User: An alanine on a helix of the target, an RNase H family protein from Bacillus, sits among four hydrophobic side chains of a nanobody. What does the site around it want from a binder?

The target sequence is: MSSTLIQNKKQQIPSPSQNIKEQQTKLHSSGVSQKSIIEVYIDESYNMKRKIAGYGLVMIVQNQAYLKDFSAYPYSDVTATHNVGAELMGARRAVELALANGWKHMILYYDYTGIENFATKSWRAKNPQTQEYQDFMQKYMRNINIQFIKVKAHSGNEFNDLADRLAKYATNL

The starting nanobody is: QVQLVESGGALVQPGGSLRLSCAASGFSFDAIVGRWYRQAPGKEREWVAGMIKRPSFKSYEDSVKGRFTISRDDARNTVYLQMNSLKPEDTAVYYCNVIDEDEYWGQGTQVTVSS

Predicted complex (target, then binder):
């Protein structure tokens, strides 16, 4: 099975689920303000046998899941060094979603230290993918206030667990 | 030189429809985020709708949900706002906003809903 065929099938899946659309409707009927602080949990997964990487993302507003998102993509030996890149893609997606919804304040919960350190330039990005992430975050952090919070493994937080399950779901399709 | 030009604003009666267009020039229309804002007299500029190209995502402010539809035409480098069932409270200057590495704003187009 070629990685291109798998990629095409999985690219049609990242649309919000029916449950996520129902949650969005309920949140909108509760009058969610664009001045609200949103919280986002991201996690990644890798399927080494299938060479598929992916992220899961849960966005919370007013202590309720507002949006679930996930994506999966094939990776090759050329992109093998980008295994940490799935979480970077999840962080980028969180920013895109927040900006599309007009929100200006986000708390981003992450695991990989590079999520914050490349974004803040505490680490120098040397490869194309981390350079692209750093450039993206440097530009978009002008448009949104982001508080970075590193999560502890196995914290038992239900939203972190959900992001993990979404990532694993995405990479096992 | 990146430029955004809105068009389609007009005077319409309540219940009418308009389609606003936002044509982009000076870059390929691979903008990550497209948004519409509006500013009513005496009010702050407010978010109305936004979208992400890939994977596709659209979101709307509560008061316009079900009446307005944001869309894009990549071949024409254009973002649209289809506005149906217009109400007097929709009267505002509408601004196109596009984010592609940097944030870009149009000059605005006036929509007036009045009997």
């Amino acid at each position: 099975m070629s990685s291109t065929l798998i990629q095409n099938k999985k690219q049609q899946i990242p649309s919000p689920s029916q449950n996520i659309k129902e949650q969005q409707t309920k949140l909108h009927s509760s009058g969610v303000s664009q001045k609200s602080i949103i919280e986002v949990y991201i996690d990644e997964s890798y399927n080494m046998k299938r060479k598929i990487a992916g992220y899961g993302l849960v966005m919370i507003v007013q202590n309720q899941a507002y949006l679930k998102d996930f994506s999966a993509y094939p990776y090759s030996d050329v992109t093998a060094t980008h295994n940490v890149g799935a979480e970077l893609m999840g962080a980028r997606r969180a920013v895109e979603l927040a900006l599309a919804n007009g929100w200006k304040h986000m708390i981003l919960y992450y695991d990989y230290t590079g999520i914050e350190n490349f974004a803040t330039k505490s680490w120098r990005a040397k490869n194309p993918q981390t350079q692209e992430y750093q450039d993206f975050m440097q530009k978009y952090m002008r448009n949104i206030n982001i508080q970075f919070i590193k999560v502890k493994a196995h914290s038992g937080n239900e939203f972190n667990d959900l992001a993990d399950r979404l990532a694993k779901y995405a990479t096992n399709l | 030189q990146v430029q955004l030009v809105e068009s389609g604003g007009a005077l319409v009666q309540p219940g009418g429809s308009l389609r606003l267009s936002c044509a982009a020039s000076g870059f390929s229309f691979d903008a990550i985020v497209g948004r519409w804002y509006r500013q009513a007299p005496g009010k702050e500029r407010e978010w109305v709708a936004g979208m992400i190209k890939r994977p596709s995502f659209k979101s709307y402010e509560d008061s316009v949900k079900g009446r307005f539809t944001i869309s894009r035409d990549d071949a024409r480098n254009t973002v649209y706002l289809q506005m149906n069932s217009l109400k007097p409270e929709d009267t505002a200057v509408y601004y196109c906003n596009v984010i592609d590495e940097d944030e870009y704003w149009g000059q605005g187009t006036q929509v007036t809903v009045s009997s």

Advisor: That alanine is target A100, covered by binder V33, W47, I52 and F57. Target L97 and L99 extend the nonpolar patch, and the site also includes charged residues such as R93, E96, K139 and R142. All structures and binding effects discussed here are computed, not measured. Numbering runs sequentially along each chain, without an antibody scheme.

User: Each step modifies the best design so far, the parent. The first is S56->P + S59->T in CDR2, where S56 has no stable contact and S59 hydrogen-bonds to target N101. What happens?

Advisor: Predicted affinity increases, and this becomes the parent. T59 keeps the hydrogen bond and also rests against target A100 and N101, while P56 grazes target R93. Threonine's extra methyl may improve packing and proline may stiffen the loop, but their contributions are not separated.

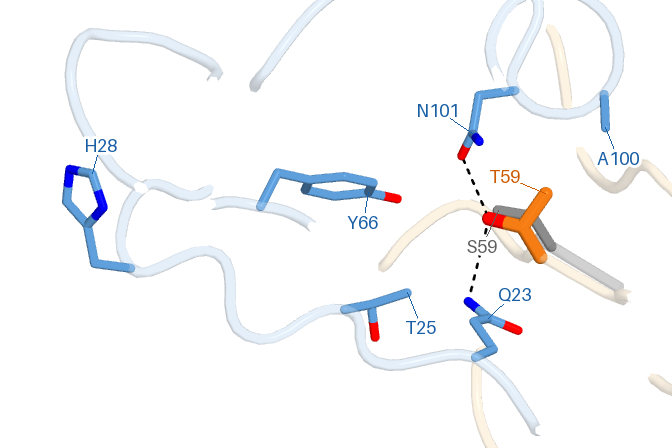
S59->T near target A100 and N101, with the old side chain gray, the new one orange and target residues blue. The close-ups each come from a single predicted structure, whose polar contacts are dashed; the text follows the consensus of the predictions, so the two can differ.

User: What about G50->Y + D100->E? G50 in CDR2 just reaches target A100, and D100 in CDR3 forms a salt bridge with target K139.

Advisor: The calculation strongly disfavors the pair and finds no reliable binding geometry. A tyrosine ring may not fit where glycine lies so near the helix, though the longer acid could also contribute.

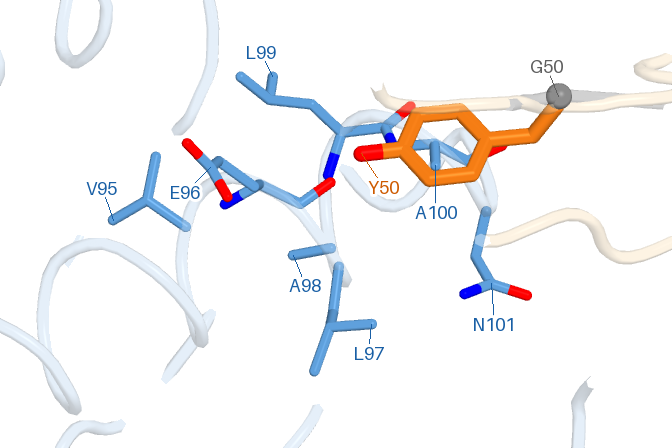
G50->Y overlaid on the parent's pose, beside target L97 and A100.

User: And P56->S + I99->L? P56 brushes target R93, while I99 in CDR3 lies against target L99, Y140 and N143.

Advisor: This is a poorer predicted binder. The new leucine meets the same residues, and serine has no lasting partner. The contacts explain little, although leucine's different branching or a looser loop might matter.

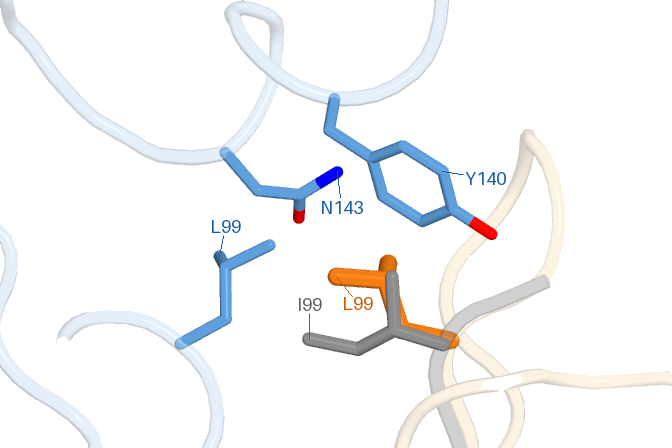
Binder I99->L among target L99, Y140 and N143.

User: In CDR2, P55 leans on target R93 and hydrogen-bonds to it through the backbone, while T59 contacts target A100 and N101. How does P55->F + T59->W fare?

Advisor: Its predicted effect is negative. F55 meets target Q24, R93 and L97, and W59 covers target L97, A100 and N101, but neither keeps its predecessor's hydrogen bond. The binder shifts, and its F57 leaves target L97. The two large rings probably disturb the existing fit.

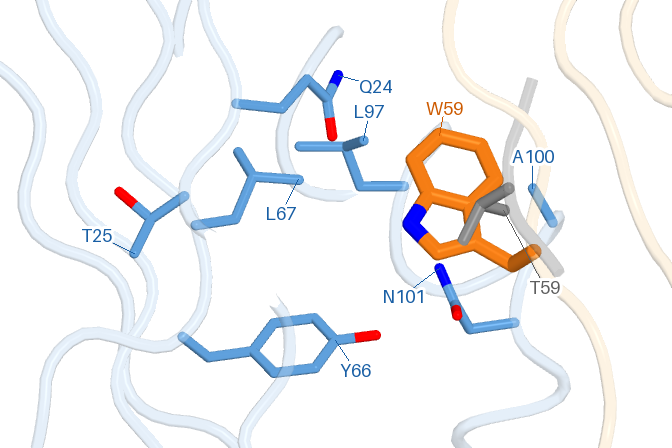
T59->W beside target L97, A100 and N101.

User: What does R54->K + T59->R do? R54 in CDR2 lightly touches target L5, R93 and E96, and T59 hydrogen-bonds to target N101.

Advisor: Predicted affinity decreases sharply, and the binder cannot be placed with confidence. A long, charged arginine may be unsuited to threonine's snug position, but the lysine's share is unknown.

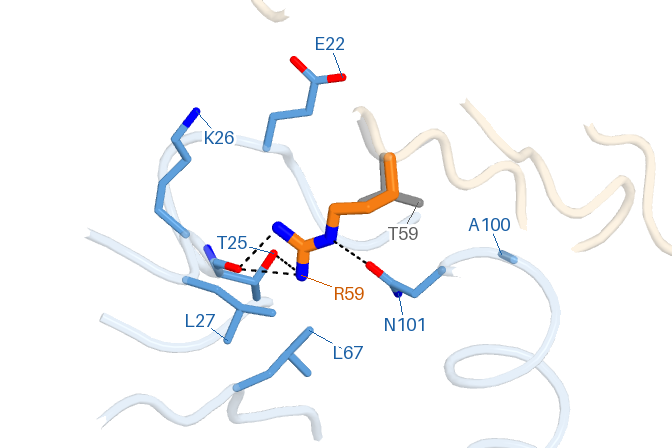
T59->R with target K26, A100 and N101.

User: In CDR3, I99 sits against target L99, Y140 and N143, and D102 pairs with target R142. What of I99->K + D102->Q?

Advisor: It is predicted to be very harmful, with no trustworthy complex to inspect. Lysine brings charge to a largely nonpolar contact, and neutral glutamine cannot form a salt bridge. Either could account for the loss.

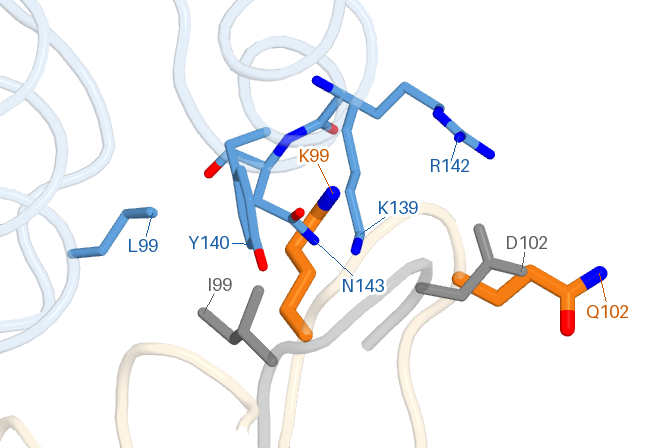
I99->K + D102->Q superimposed on the parent's pose, near target L99, Y140 and R142.

User: Consider R35->Y + P56->T. R35 in CDR1 hydrogen-bonds to the backbone of target L99 and touches A100, while P56 skims target R93.

Advisor: The result is a far poorer predicted binder, with an uncertain placement. A rigid tyrosine may fail to reach the backbone as arginine does, although the loop also loses its proline.

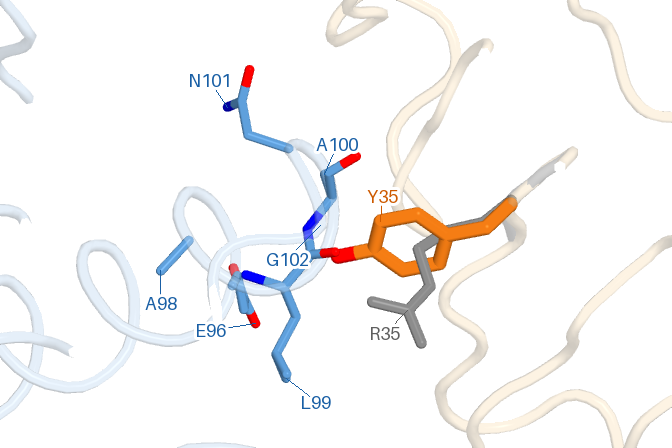
R35->Y laid onto the parent's pose, by target L99 and A100.

User: How about T59->S + E101->D? T59 contacts target A100 and N101, and E101 in CDR3 lies along target K139.

Advisor: The calculation disfavors it. The binder shifts, with S59 hydrogen-bonding to target K26 and N101 but losing threonine's packing. D101 only brushes target K139 and Y140, and binder I99 leaves target N143. Trimming both side chains plausibly loosens the fit, despite new contacts elsewhere in CDR2.

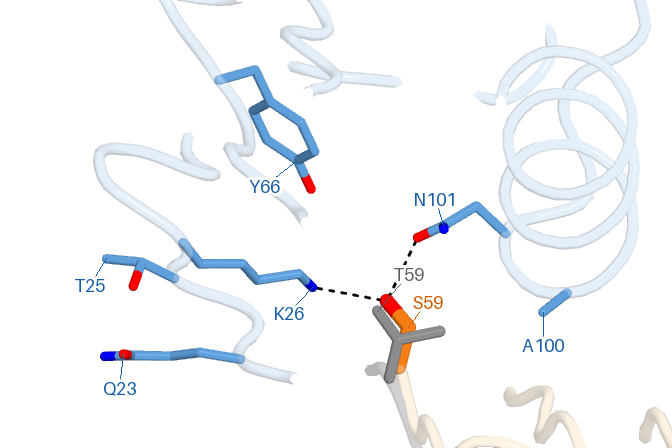
T59->S near target K26, A100 and N101.

User: What happens with P55->D alone? The proline rests on target R93 and makes a backbone hydrogen bond to it.

Advisor: The predicted effect is positive, and D55 is carried forward. It forms a salt bridge with target R93, while the backbone of binder E101 gains a hydrogen bond to target N143. A short acid appears to complement this arginine better than proline does.

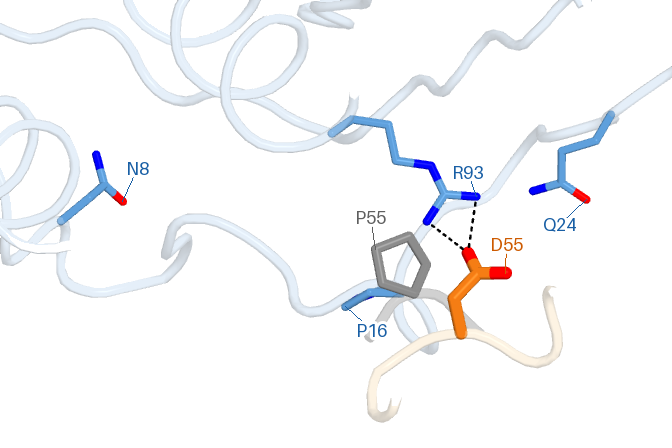
P55->D with target Q24 and R93.

User: Next is P56->G + F57->W in CDR2. P56 now has no persistent contact, and F57 lies against target Q24, L67, L97 and A100.

Advisor: This is a better predicted binder and becomes the parent. W57 keeps those partners, adds target N101 and hydrogen-bonds to target Q24, while G56 has no steady partner. The indole offers more surface and a hydrogen-bond donor, and glycine may help it settle, but the gain belongs to the pair.

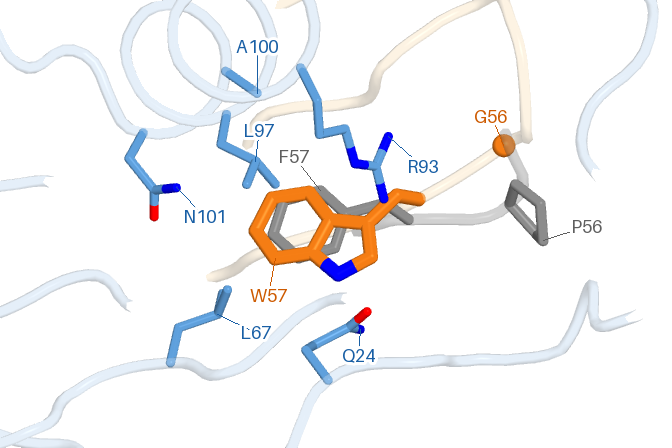
P56->G + F57->W near target Q24, L67, L97 and N101.

User: V33 in CDR1 nestles against target L99 and A100. What does V33->Q do?

Advisor: It is strongly disfavored by the calculation, and no dependable pose emerges. Glutamine is longer and polar, so it probably fits badly in a small nonpolar space where its amide would have to shed water.

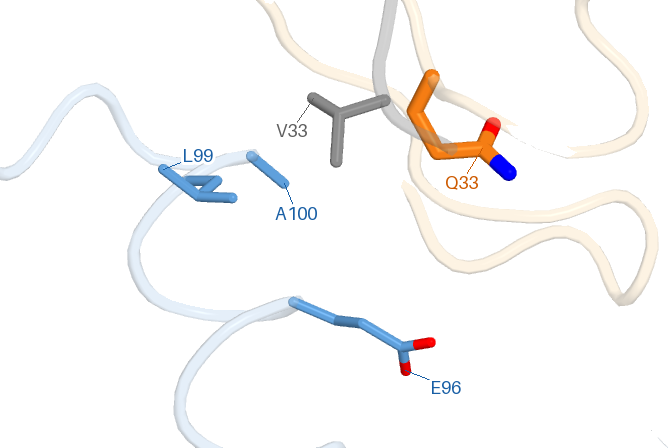
V33->Q overlaid on the parent's pose, with target E96, L99 and A100.

User: And D30->Q, also in CDR1? The aspartate makes only glancing contact with target K10.

Advisor: It is predicted to be harmless but brings no clear gain, so the parent stays. Q30 has no regular partner, and binder D62 picks up a hydrogen bond to target S29. Position 30 seems peripheral.

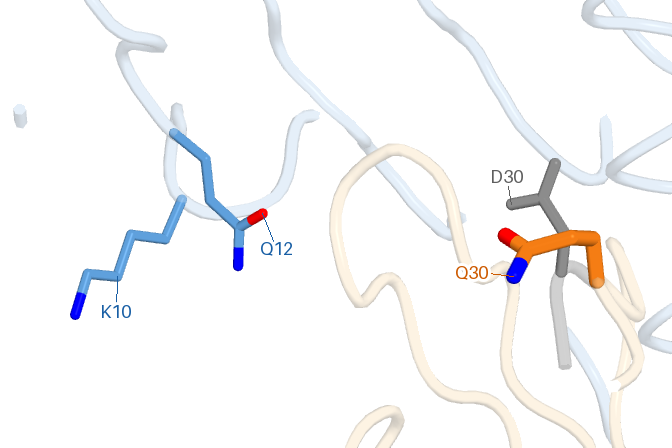
D30->Q near target K10 and Q12.

User: What about R35->K + E101->L? R35 bonds to target L99's backbone. E101 now touches target K139, forms a salt bridge with R142 and uses its backbone to bond to Y140 and N143.

Advisor: Predicted affinity decreases. The lysine preserves arginine's contacts, whereas the leucine rests on target K139 and R142 without the polar links. Binder D100 gains a salt bridge to target K139, but W57 leaves target A100. Losing glutamate's interactions is a plausible cause, though neither substitution is isolated.

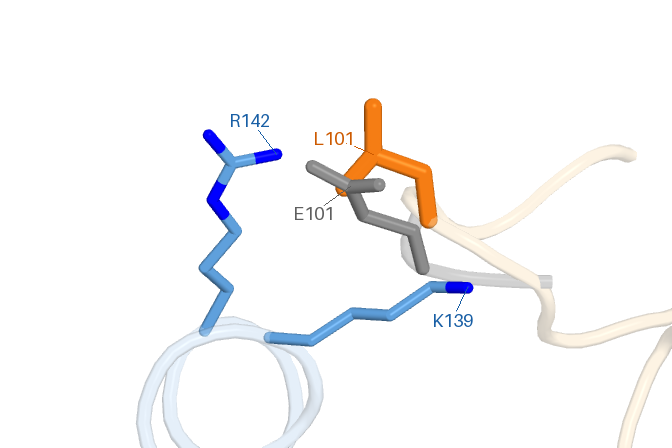
E101->L by target K139 and R142, with the parent laid onto the new pose.

User: I32 in CDR1 contacts target F136 and Y140. R54 pairs with target E96 but lies near the like charges of target R92 and R93. How does I32->L + R54->P fare?

Advisor: The pair is predicted to be harmful. L32 keeps both aromatic partners and adds target E96, which P54 hardly reaches. The binder shifts, and its W57 loses target Q24 and N101. Any relief from repulsion may be outweighed by the lost salt bridge and an altered loop.

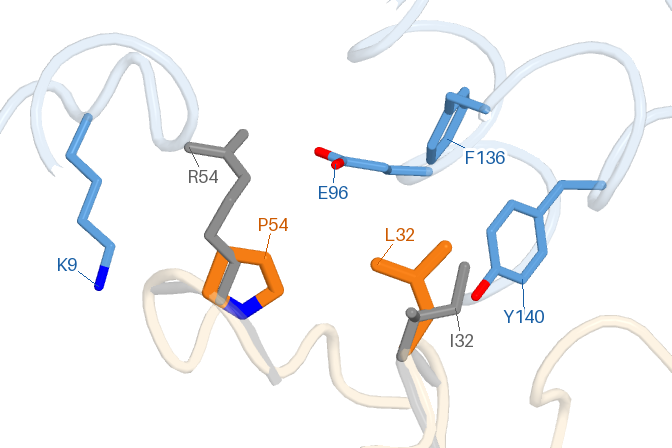
I32->L + R54->P near target E96, F136 and Y140, with the parent laid onto the new pose.

User: What follows from D55->G, given the aspartate's salt bridge with target R93?

Advisor: The predicted effect is strongly negative. G55 merely grazes target E22, and binder W57 loses its hydrogen bond to target Q24, although binder R54 gains a backbone bond to target R93. The salt bridge probably helps position the loop as well as attracting the target.

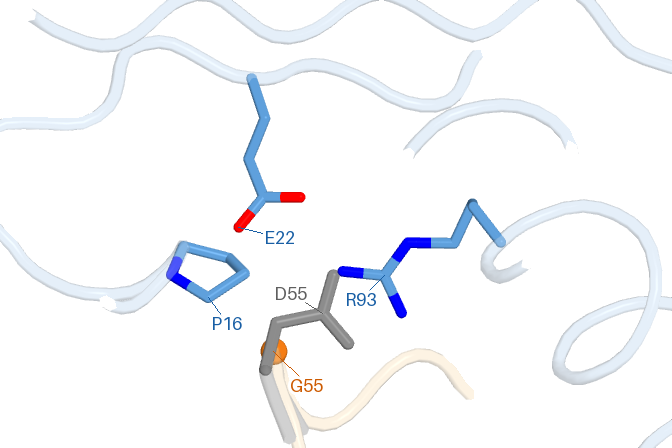
D55->G with target E22 and R93.

User: And D55->E + D102->S? These aspartates pair with target R93 and R142, respectively.

Advisor: That gives a much poorer predicted binder, with both salt bridges gone. E55 lies against the like-charged target E22, and S102 only skims target R142 and N143. Keeping the charge at position 55 may not suffice if the reach changes, though the serine could share the blame.

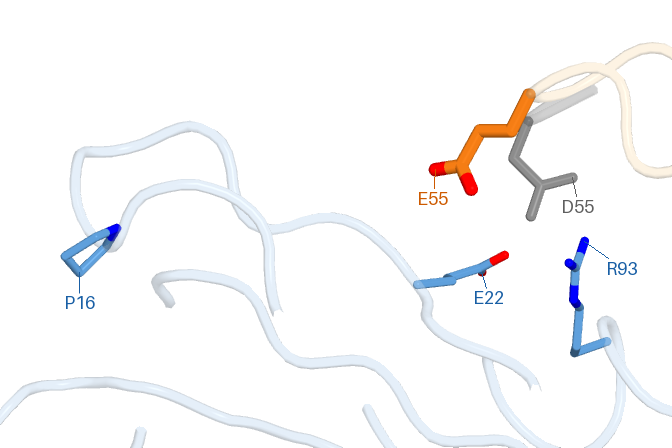
D55->E beside target P16, E22 and R93.

User: What about I52->F + E103->T? I52 in CDR2 sits on target E96, L97 and A100, while E103 in CDR3 just reaches target N143.

Advisor: Predicted affinity decreases greatly. The binder adopts a different pose, with F52 against target I37, H105, M106 and N145, and T103 brushing target E39 and Y109. The ring may be too bulky for isoleucine's place on the helix, but its effect is not separated from threonine's.

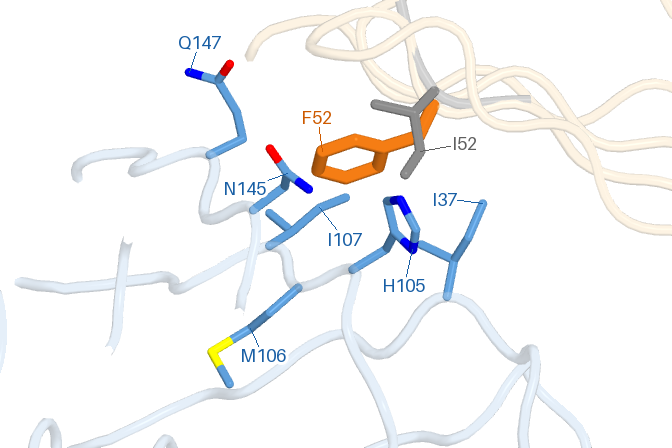
I52->F near target I37, H105, M106 and N145, with the parent laid onto the new pose.

User: Which design comes out best overall?

Advisor: It is the parent formed in step 10, a far better predicted binder than the start, with a confidently modelled interface. It differs from the start by P55->D + S56->G + F57->W + S59->T, all in CDR2.

Its sequence is: QVQLVESGGALVQPGGSLRLSCAASGFSFDAIVGRWYRQAPGKEREWVAGMIKRDGWKTYEDSVKGRFTISRDDARNTVYLQMNSLKPEDTAVYYCNVIDEDEYWGQGTQVTVSS

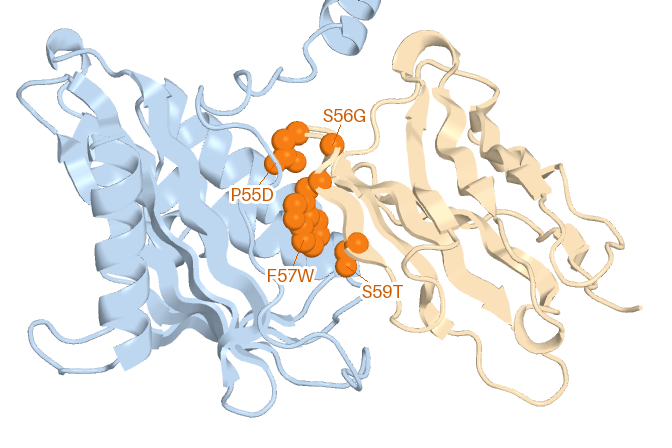
The whole final complex, with the target pale blue, the binder pale orange and side chains that differ from the start as orange spheres.

User: So what does this target want from a binder?

Advisor: The predictions favor a close hydrophobic fit around target L97, L99 and A100, supplied by binder V33, I52, W57 and the unvaried framework residue W47, with I32 and I99 covering target Y140. Hydrogen bonds from binder R35, W57 and T59 accompany that packing, and W57 is favored together with glycine at position 56.

Around this core they favor well-placed charges, most clearly a short acid at binder position 55 facing target R93. The best design also pairs binder R54 with target E96, and binder E101 and D102 with target R142. Binder position 30 appears more tolerant.

The calculations argue against glutamine at binder position 33 and glycine at 55. Less certainly, because the evidence comes from paired substitutions, they discourage bulky side chains at 50, 52 and 59, charge at 99, and removal of the acids at 101 and 102.